Mutations in an antibody Fv at the loop surface of a cyanovirin-N domain protein

The surface that the binder covers is mostly polar. A pair of asparagines at a helix leads into a loop of tyrosine, alanine, serines and valine, and a second loop beside it offers a tyrosine, a threonine, a serine and an aspartate. The target is the Cyanovirin-N domain-containing protein from leotiomyceta, and the binder is an antibody Fv, a paired VH and VL. Structures and binding outcomes alike are computed here; nothing has been measured.

Target: MHFATTLFAAVLALLPSVQAEIPSGNWMQLDCYVGYVYKDGQLLDTNHNLHYDWQLTAQACNNNYASSVAKYSIGRGRCIAYTSDGLNGADWWENCKKQAQNGWYDVDRITGDVVINGSPYKAYDAEGRGY

Starting binder, VH and VL: VH: DVQLQESGPSLVKPSQTLSLTCSVTGDSVTSNLWSWIRKFPGNRLEYMGFVDPYGDTDYNPSLKSRISITRDTSKNQYYLDLNSVTTEDTATYYCANGGLDYWGQGTLVTVSA VL: DIVLTQSPATLSVTPGNSVSLSCRASQSVSSLLHWYQQKSHESPRLLIKYASTLHSGIPSRFSGSGSGTDFTLSINSVETEDFGMYFCQQLRSSPTTFGGGTKLEIK

Predicted complex (target, then binder):
């Protein structure tokens, strides 16, 4: 239901195949992409194409790993692993999806603190990517 | 390859500040998380805290306001200061990266009158 | 803080035999658990990452299993260089914490 799949199908027929895949293996840098974002029961994002969200990325990162293991880097816009082996990409995909389903909040860009200012953002679609 | 080396005094008196240096080679103190861990007599390990690439710190609540981790980017070193030590702070102190896959050799610090 | 309980505290084994070491977490850590070896007068050495992934350069006689709260480190055909302390570490929640260790000693 949360798929403007008709529009996707039309666009994809005219472009090289673009696939969102669960990132297999381990990655040193990771981020989250979302579509159909809503807050307070109102759809804020009608774009059916998934797009990067830095605040979801930060919260998916900081809520799922001890801070000494991985942290969101404002400068890089990604969750940065500090282990030599990186983070499991399939786990990261699930972290993005669960965080988007449970909700996320604004983040203070300077302090990195979560700013709770009402209902959380949520999204119908989310995925994780590794680099 | 990353290498870490602790240095500092092996004996500190109670109520003084324990100060240690970690020298880092093979990586920059501005491009990783850098940690301190200690091992007490009896083999208990305690994660103490870190300094991140932006100079921000996060400390184990068990150490509260006694701990300070700083860095000197020109020397590629980072430091531990632990204030108001007691005999219970006697331990082997290790420096390590954030994920603890690279460790220094460790330095024993004894707190004794 | 998440408490990791390792058992047994001491394990005596004759070289060539196999052993299993237990680590139990006070709450789920998913698979975010590492295992370390520490021999006398050395720093810890990472053995197993994320419950079951063998770290580069570690002999294949070491393996790990488990998820959630119950984890096992297995050593098949213990060798004389394997004696020492073994620690688990959880990476799920700050502060990261360690188990109390298992001493592996010659029988």
């Amino acid at each position: 239901m949360h798929f403007a799949t008709t529009l996707f199908a039309a666009v994809l027929a005219l472009l090289p195949s673009v696939q969102a895949e669960i990132p297999s293996g381990n990655w040193m840098q990771l981020d989250c992409y979302v579509g159909y974002v809503y807050k307070d029961g109102q759809l804020l994002d009608t774009n059916h194409n998934l797009h990067y969200d830095w605040q979801l990325t930060a919260q998916a990162c900081n809520n799922n790993y001890a801070s000494s293991v991985a942290k969101y880097s404002i400068g890089r816009g990604r969750c940065i692993a500090y282990t030599s082996d990186g983070l499991n990409g399939a786990d990261w995909w699930e972290n993005c999806k669960k965080q988007a389903q449970n909700g996320w909040y604004d983040v203070d860009r300077i302090t990195g603190d979560v700013v709770i200012n009402g209902s959380p953002y949520k999204a119908y679609d989310a995925e994780g990517r590794g680099y | 390859d990353v290498q870490l080396q602790e240095s500092g005094p092996s004996l500190v008196k109670p109520s003084q500040t324990l100060s240690l240096t970690c020298s880092v080679t093979g990586d920059s103190v501005t491009s990783n998380l850098w940690s301190w861990i200690r091992k007490f007599p009896g083999n208990r390990l305690e994660y103490m805290g870190f300094v991140d690439p932006y100079g921000d710190t996060d400390y184990n609540p068990s150490l509260k306001s006694r701990i300070s981790i700083t860095r000197d980017t020109s020397k590629n070193q980072y430091y531990l200061d632990l204030n108001s030590v007691t005999t219970e702070d006697t331990a082997t102190y290790y420096c390590a990266n954030g994920g603890l896959d690279y460790w220094g050799q460790g330095t024993l610090v004894t707190v004794s009158a | 803080d998440i408490v990791l309980t390792q058992s047994p505290a001491t394990l005596s084994v004759t070289p060539g035999n196999s052993v299993s070491l237990s680590c139990r977490a006070s709450q789920s850590v998913s698979s975010l658990l590492h295992w370390y070896q520490q021999k006398s007068h050395e720093s810890p050495r990472l053995l197993i990452k994320y419950a079951s992934t063998l770290h580069s350069g570690i002999p294949s006689r070491f393996s790990g299993s488990g998820s959630g709260t119950d984890f096992t480190l297995s050593i098949n055909s213990v060798e004389t260089e394997d004696f020492g302390m073994y620690f688990c570490q959880q990476l799920r929640s700050s502060p990261t914490t360690f188990g109390g260790g298992t001493k592996l000693e010659i029988k």

Binder residues carry the prefix H: or L:, and residues without a prefix belong to the target. Numbering is sequential along each chain. In the starting model the heavy chain covers S67, S68 and Y82. H:L33 and H:F50 lie against this area, H:D58 hydrogen-bonds to S67, the backbone of H:G99 pairs with that of Y82, and H:D101 bonds to S84. The light chain holds the helix end and the first loop. L:L32 lies on Y65, the backbone of L:L91 pairs with that of A66, L:R92 reaches the backbone of N63, and L:S94 bonds to S67. At the second loop, L:K49 forms a salt bridge with D85 and L:Y50 bonds to T83 and the backbone of G86. Each variant below is compared with the baseline, the best design so far.

The first variant carries Y to L at position H:54, in CDR-H2. The tyrosine sits at the edge of the interface, only grazing S73 and R76. Against the target, the mutation is predicted to be favorable by a plain margin, and it enters the baseline. The new leucine has no lasting contact with the target, so the contacts do not explain the gain.

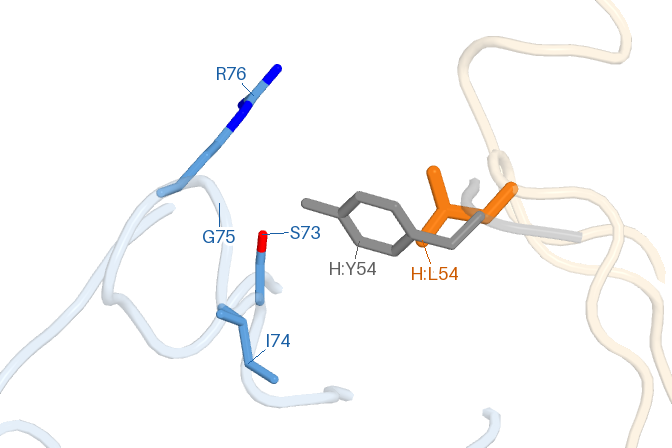
Close-up of Y to L at position H:54, with target residues S73, I74, G75 and R76. In every panel, a dashed line is a polar contact in that particular model; the description keeps to bonds found in a majority of the models.

The next variant carries L to Q at position L:91, in CDR-L3. The leucine lies against V69, while its backbone pairs with that of A66. The mutant should bind the target about as avidly as the baseline, according to the prediction, and the baseline stays unchanged. Glutamine keeps both contacts, probably because the pairing with A66 belongs to the backbone and does not depend on the side chain. Elsewhere, L:Y50 loses its hydrogen bond to T83, and H:D101 comes near D85, which has the same charge.

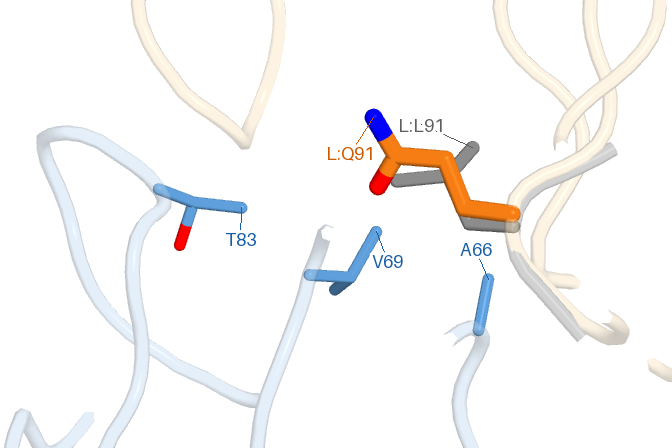
Close-up of L to Q at position L:91, with target residues A66, V69 and T83.

Another variant combines G to K at position H:98, D to E at position H:101 and R to K at position L:92. The glycine only grazes S68, V69 and Y82. H:D101 bonds to S84 and rests on T83, and L:R92 bonds to the backbone of N63, lies on N64 and pairs through its own backbone with A66. Together the mutations leave the binder's predicted hold on the target much looser than the baseline's, and they are dropped. The model finds no trustworthy placement, so no new contacts can be read. The lysine at H:98 may be part of the problem, since it brings a charge to a spot with no opposite charge among its neighbors, but the mutations are not separated.

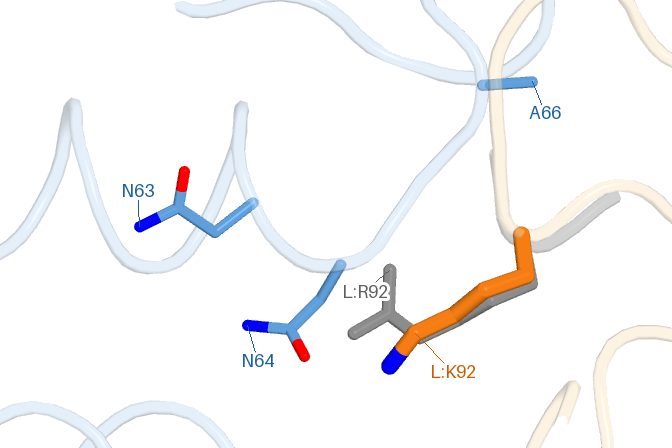
Close-up of R to K at position L:92, the variant laid onto the earlier design's pose, with target residues N63, N64 and A66.

A light-chain variant pairs Y to W at position L:50, in CDR-L2, with S to R at position L:93, in CDR-L3. The tyrosine hydrogen-bonds to T83 and to the backbone of G86, and the serine only skims A66. Should the binder carry both mutations, its affinity for the target is predicted to rise plainly, and both enter the baseline. L:W50 now rests on T83 and L87 and bonds to D85, while L:R93 lightly meets N63 and A66. The larger aromatic surface of tryptophan may help, though the two mutations arrive together. One cost appears, as H:D101 now sits near the like-charged D85.

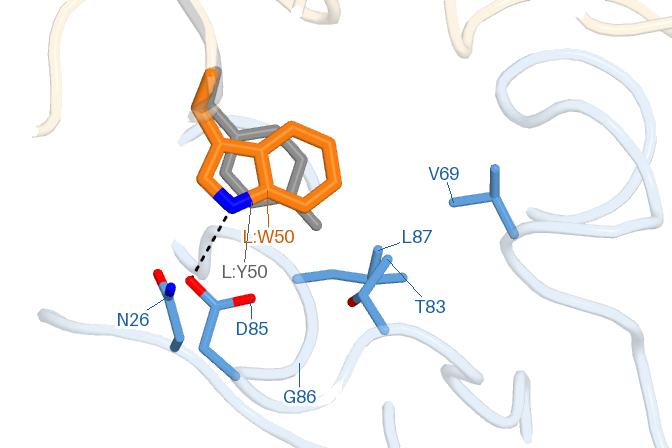
Close-up of Y to W at position L:50, with target residues N26, V69, T83, D85, G86 and L87.

The following variant carries L to Y at position H:33, L to R at position L:32 and L to I at position L:91. H:L33 lies against S68 and Y82, L:L32 covers Y65, and L:L91 rests on V69 while its backbone pairs with A66. Against the target, the combination is predicted to be strongly unfavorable, and the baseline is kept. No reliable pose emerges, so the new contacts are unknown. Arginine puts a charge where a nonpolar side chain had covered Y65, which may contribute, but no single mutation can be blamed.

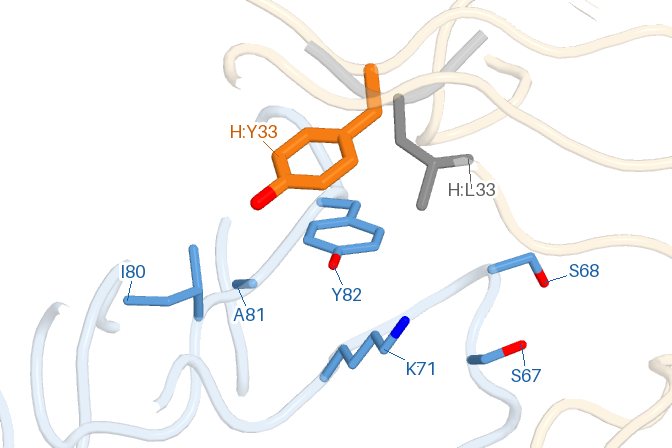
Close-up of L to Y at position H:33, with target residues S67, S68, K71, I80, A81 and Y82.

A heavy-chain variant combines L to R at position H:54, G to Q at position H:98 and G to A at position H:99. H:L54 has no firm contact, H:G98 only grazes S68 and Y82, and the backbone of H:G99 pairs with that of Y82. The mutant should bind the target more avidly than the baseline, by a plain predicted margin, and all three mutations are carried forward. H:Q98 now hydrogen-bonds to the backbone of S68 and lies on Y82 and T83, and H:D52 bonds to Y82. In exchange, the backbone pairing at H:99 disappears, H:D52 gives up a salt bridge with K71, H:F50 leaves K71 and H:Y47 leaves S68. H:R54 touches nothing steadily. Glutamine offers a polar side chain where glycine had none, a likely but unisolated source of the gain.

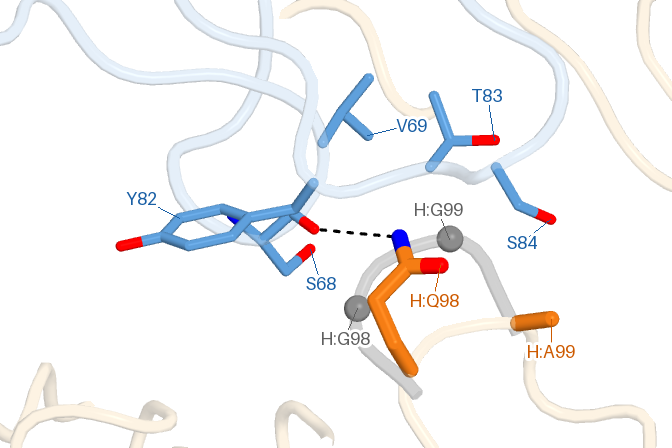
Close-up of G to Q at position H:98 and G to A at position H:99, with target residues S68, V69, Y82, T83 and S84.

A CDR-L3 variant carries L to F at position L:91, R to E at position L:92 and S to M at position L:94. L:L91 holds A66 and V69 as before. L:R92 bonds to N64 and the backbone of N63, and its own backbone pairs with Y65 and A66. L:S94 bonds to S67, both side chain and backbone. The combination leaves the binder's predicted hold much looser than the baseline's, and it is not kept. The binder has no dependable placement in the model. Methionine is a poor substitute for serine in hydrogen bonding, which may matter here, though the three changes cannot be told apart.

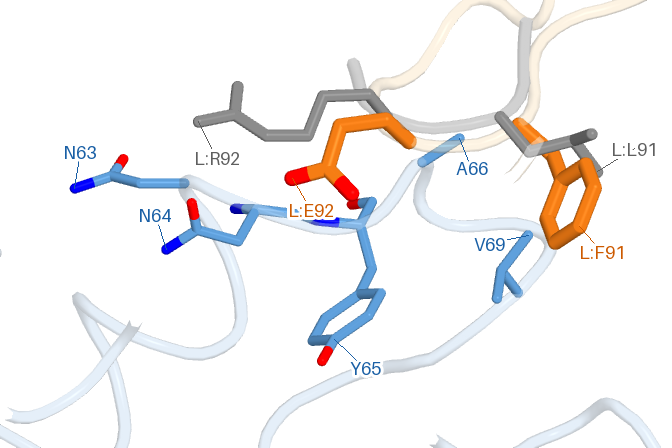
Close-up of R to E at position L:92 and L to F at position L:91, the variant laid onto the earlier design's pose, with target residues N63, N64, Y65, A66 and V69.

One variant carries Q to K at position H:98 alone. The glutamine bonds to the backbone of S68 and rests on Y82 and T83. Should the binder carry this mutation, its affinity for the target is predicted to fall steeply, and the baseline stands. The pose is no longer reliable, so lysine's contacts cannot be described. A likely reason is its positive charge, which finds no negative partner in S68, Y82 or T83.

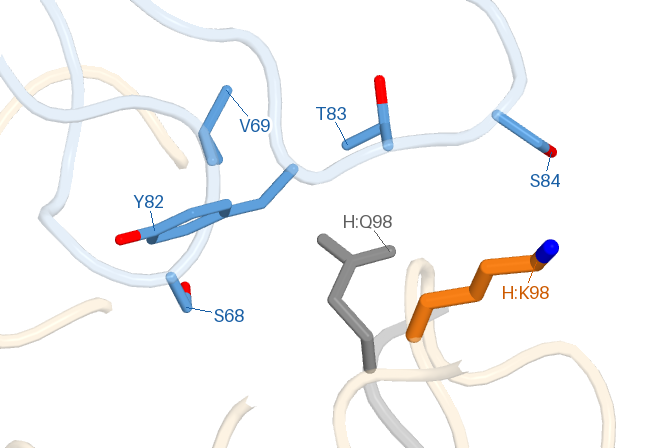
Close-up of Q to K at position H:98, with target residues S68, V69, Y82, T83 and S84.

The next combination is Q to P at position H:98, R to G at position L:93 and T to D at position L:96. H:Q98 makes the contacts just described, L:R93 bonds to the backbone of N63, and L:T96 only skims A66 and S68. Against the target, the set is predicted to be strongly unfavorable, and it is discarded. H:P98 has no lasting contact and L:G93 merely nears A66. L:D96 does gain a hydrogen bond to S68, and L:W50 moves onto V69. Proline and glycine lack the polar side chains that made the lost bonds, which plausibly outweighs these gains.

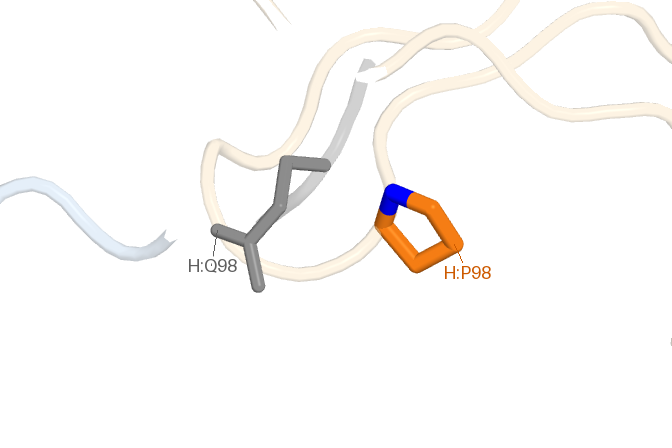
Close-up of Q to P at position H:98, the old binder laid onto the new pose, with no target residue close enough to be drawn.

A further variant joins D to N at position H:52, W to Y at position L:50 and R to S at position L:93. H:D52 bonds to Y82 and lies against it, L:W50 rests on T83 and bonds to D85, and L:R93 bonds to the backbone of N63. The mutant should bind the target far less avidly than the baseline, by prediction, and the baseline is retained. All three new side chains make only slight contact: H:N52 with Y82, L:Y50 with T83, D85 and G86, and L:S93 with A66. Serine is probably too short to replace arginine's reach, but the loss is shared among the mutations.

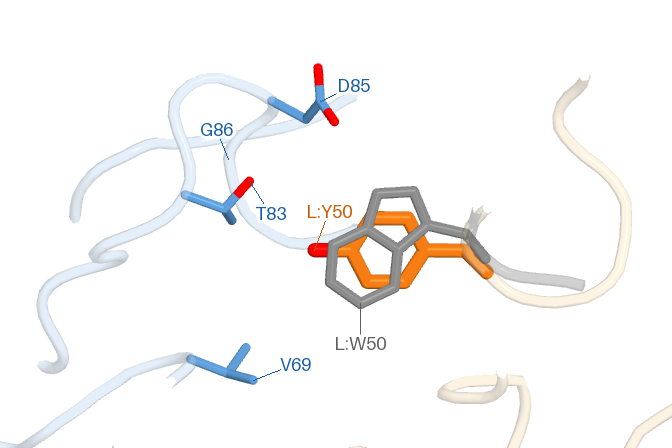
Close-up of W to Y at position L:50, with target residues V69, T83, D85 and G86.

Another pair is Q to W at position H:98 and W to N at position L:50. The glutamine spans S68, Y82 and T83, and the tryptophan holds T83 and D85. The pair leaves the binder's predicted hold on the target much looser than the baseline's, and neither mutation is kept. The model gives no trustworthy pose. Asparagine lacks the aromatic surface of tryptophan, and tryptophan is much bulkier than glutamine; either change could contribute.

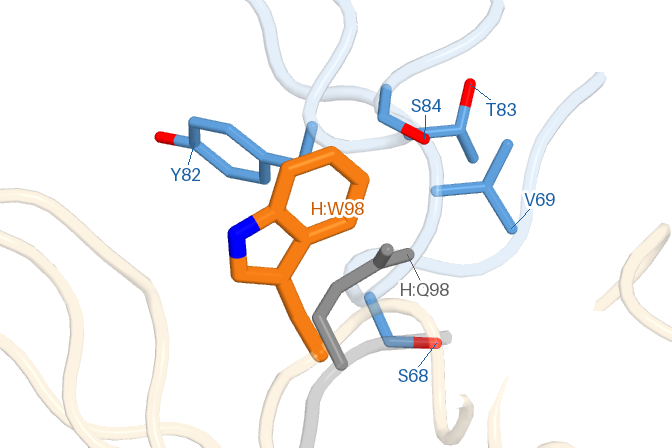
Close-up of Q to W at position H:98, with target residues S68, V69, Y82, T83 and S84.

A heavy-chain set combines L to K at position H:33, F to L at position H:50 and D to K at position H:58. H:L33 lies on S68 and Y82, H:F50 on S67 and S68, and H:D58 bonds to S67. Should the binder carry all three, its affinity for the target is predicted to fall steeply, and the baseline remains. No dependable placement is found. The two lysines replace a nonpolar and an acidic side chain with positive charge, a probable but unisolated cause.

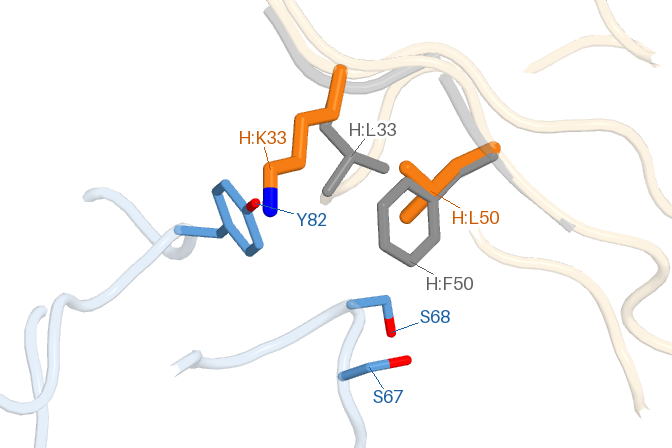
Close-up of L to K at position H:33 and F to L at position H:50, the variant laid onto the earlier design's pose, with target residues S67, S68 and Y82.

The next pair is F to L at position H:50 and D to N at position H:58. The phenylalanine covers S67 and S68, and the aspartate bonds to S67. Against the target, the pair is predicted to be strongly unfavorable, and it is set aside. H:L50 keeps only S68, and H:N58 rests on S67 without the hydrogen bond. H:Y47 regains S68, but H:L33 leaves it and H:D52 loses Y82. Leucine's smaller, nonaromatic side chain may cover the serines less well, though the two mutations are not separated.

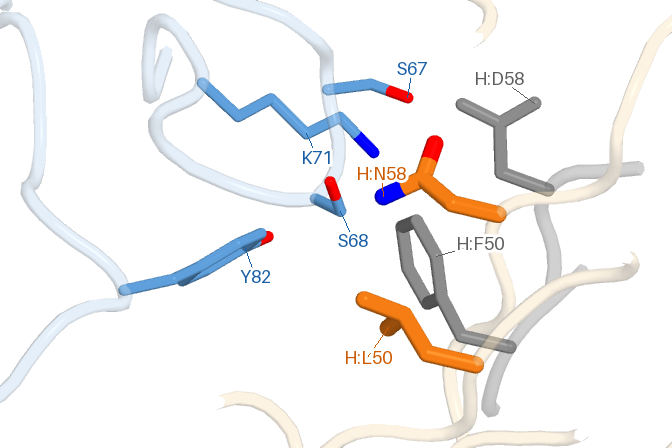
Close-up of F to L at position H:50 and D to N at position H:58, with target residues S67, S68, K71 and Y82.

A single-mutation variant carries Q to L at position H:98, where the glutamine bonds to the backbone of S68 and lies on Y82 and T83. The mutant should bind the target far less avidly than the baseline, by prediction, and the glutamine stays. Leucine still rests on S68 and Y82, and H:F50 reaches Y82, but H:L33 leaves S68 and H:D52 loses its bond to Y82. The likely reason is that leucine's side chain cannot hydrogen-bond.

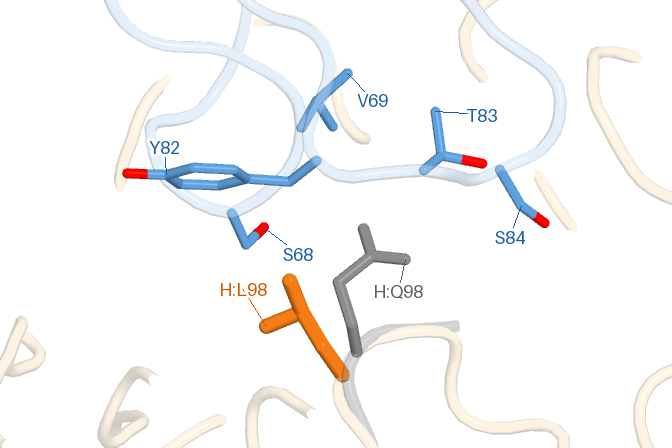
Close-up of Q to L at position H:98, with target residues S68, V69, Y82, T83 and S84.

Another combination is D to E at position H:58, L to F at position L:32 and R to S at position L:93. H:D58 bonds to S67, L:L32 covers Y65, and L:R93 bonds to the backbone of N63. The set leaves the binder's predicted hold on the target much looser than the baseline's, and it is not adopted. The pose is unreliable, so no contacts can be read. Glutamate keeps the charge of aspartate but is longer, and phenylalanine is bulkier than leucine, so poor fit is possible; the culprit is not identified.

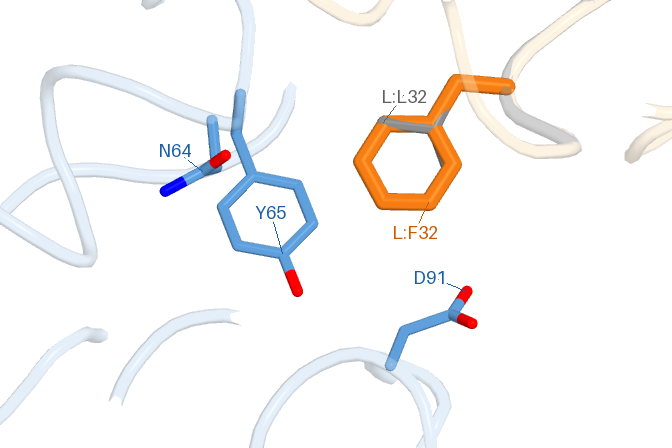
Close-up of L to F at position L:32, the variant laid onto the earlier design's pose, with target residues N64, Y65 and D91.

The last variant carries W to Y at position L:50 alone. The tryptophan rests on T83 and bonds to D85. Should the binder carry this mutation, its affinity for the target is predicted to fall steeply, and the tryptophan is retained. Tyrosine only brushes T83, D85 and G86. Its smaller aromatic surface is a plausible reason, and in this background the tryptophan matters on its own.

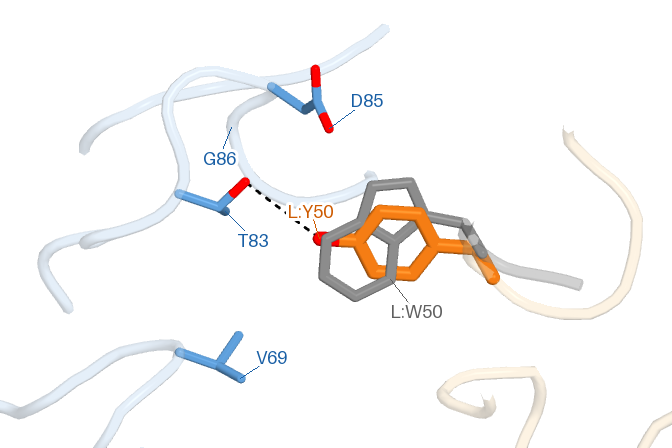
Close-up of W to Y at position L:50, with target residues V69, T83, D85 and G86.

The best design overall is therefore the baseline left by the H:54, H:98 and H:99 variant. It differs from the start by R at H:54, Q at H:98, A at H:99, W at L:50 and R at L:93, and it is predicted to bind far better than the start.

Final binder, VH and VL: VH: DVQLQESGPSLVKPSQTLSLTCSVTGDSVTSNLWSWIRKFPGNRLEYMGFVDPRGDTDYNPSLKSRISITRDTSKNQYYLDLNSVTTEDTATYYCANQALDYWGQGTLVTVSA VL: DIVLTQSPATLSVTPGNSVSLSCRASQSVSSLLHWYQQKSHESPRLLIKWASTLHSGIPSRFSGSGSGTDFTLSINSVETEDFGMYFCQQLRRSPTTFGGGTKLEIK

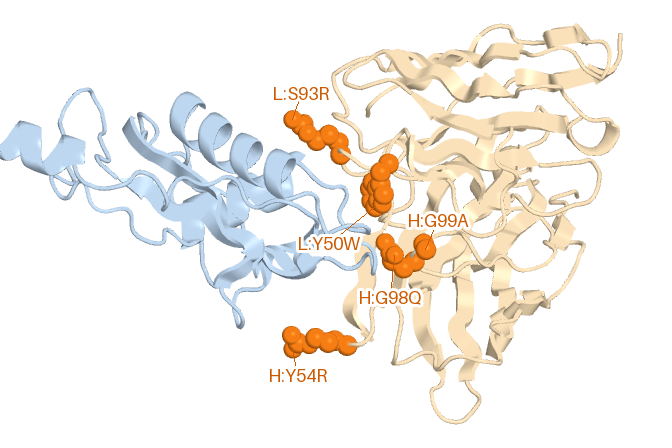
The whole final complex, with the target in pale blue, the binder in pale orange and the side chains that differ from the start as orange spheres.

For this target, the predictions favor a binder that meets a polar surface with well-placed hydrogen bonds and a few nonpolar or aromatic side chains. The clearest lessons come from H:98 and L:50, where single mutations isolate the effect. H:98 favors a neutral side chain that can both hydrogen-bond to the backbone of S68 and lie on Y82 and T83; glutamine does this, while lysine and leucine each fail alone. L:50 favors the broad aromatic surface of tryptophan against T83, with its bond to D85, over tyrosine.

Other positions carry more doubt, because their mutations were tested in company. The predictions are consistent with keeping leucine at H:33 and L:32, phenylalanine at H:50, and aspartate at H:52 and H:58, where it bonds to Y82 and S67. They are also consistent with arginine at L:92 and L:93 for the helix end, and serine at L:94 for S67. L:91 tolerates glutamine as well as leucine, and its backbone pairing with A66 survives that change. L:K49, in its salt bridge with D85, was never varied. At H:54 the contacts do not explain why leaving tyrosine helps. What the predictions advise against is unpaired positive charge near S68 and Y82, loss of the hydrogen-bonding side chain at H:98, and a smaller side chain in place of tryptophan at L:50.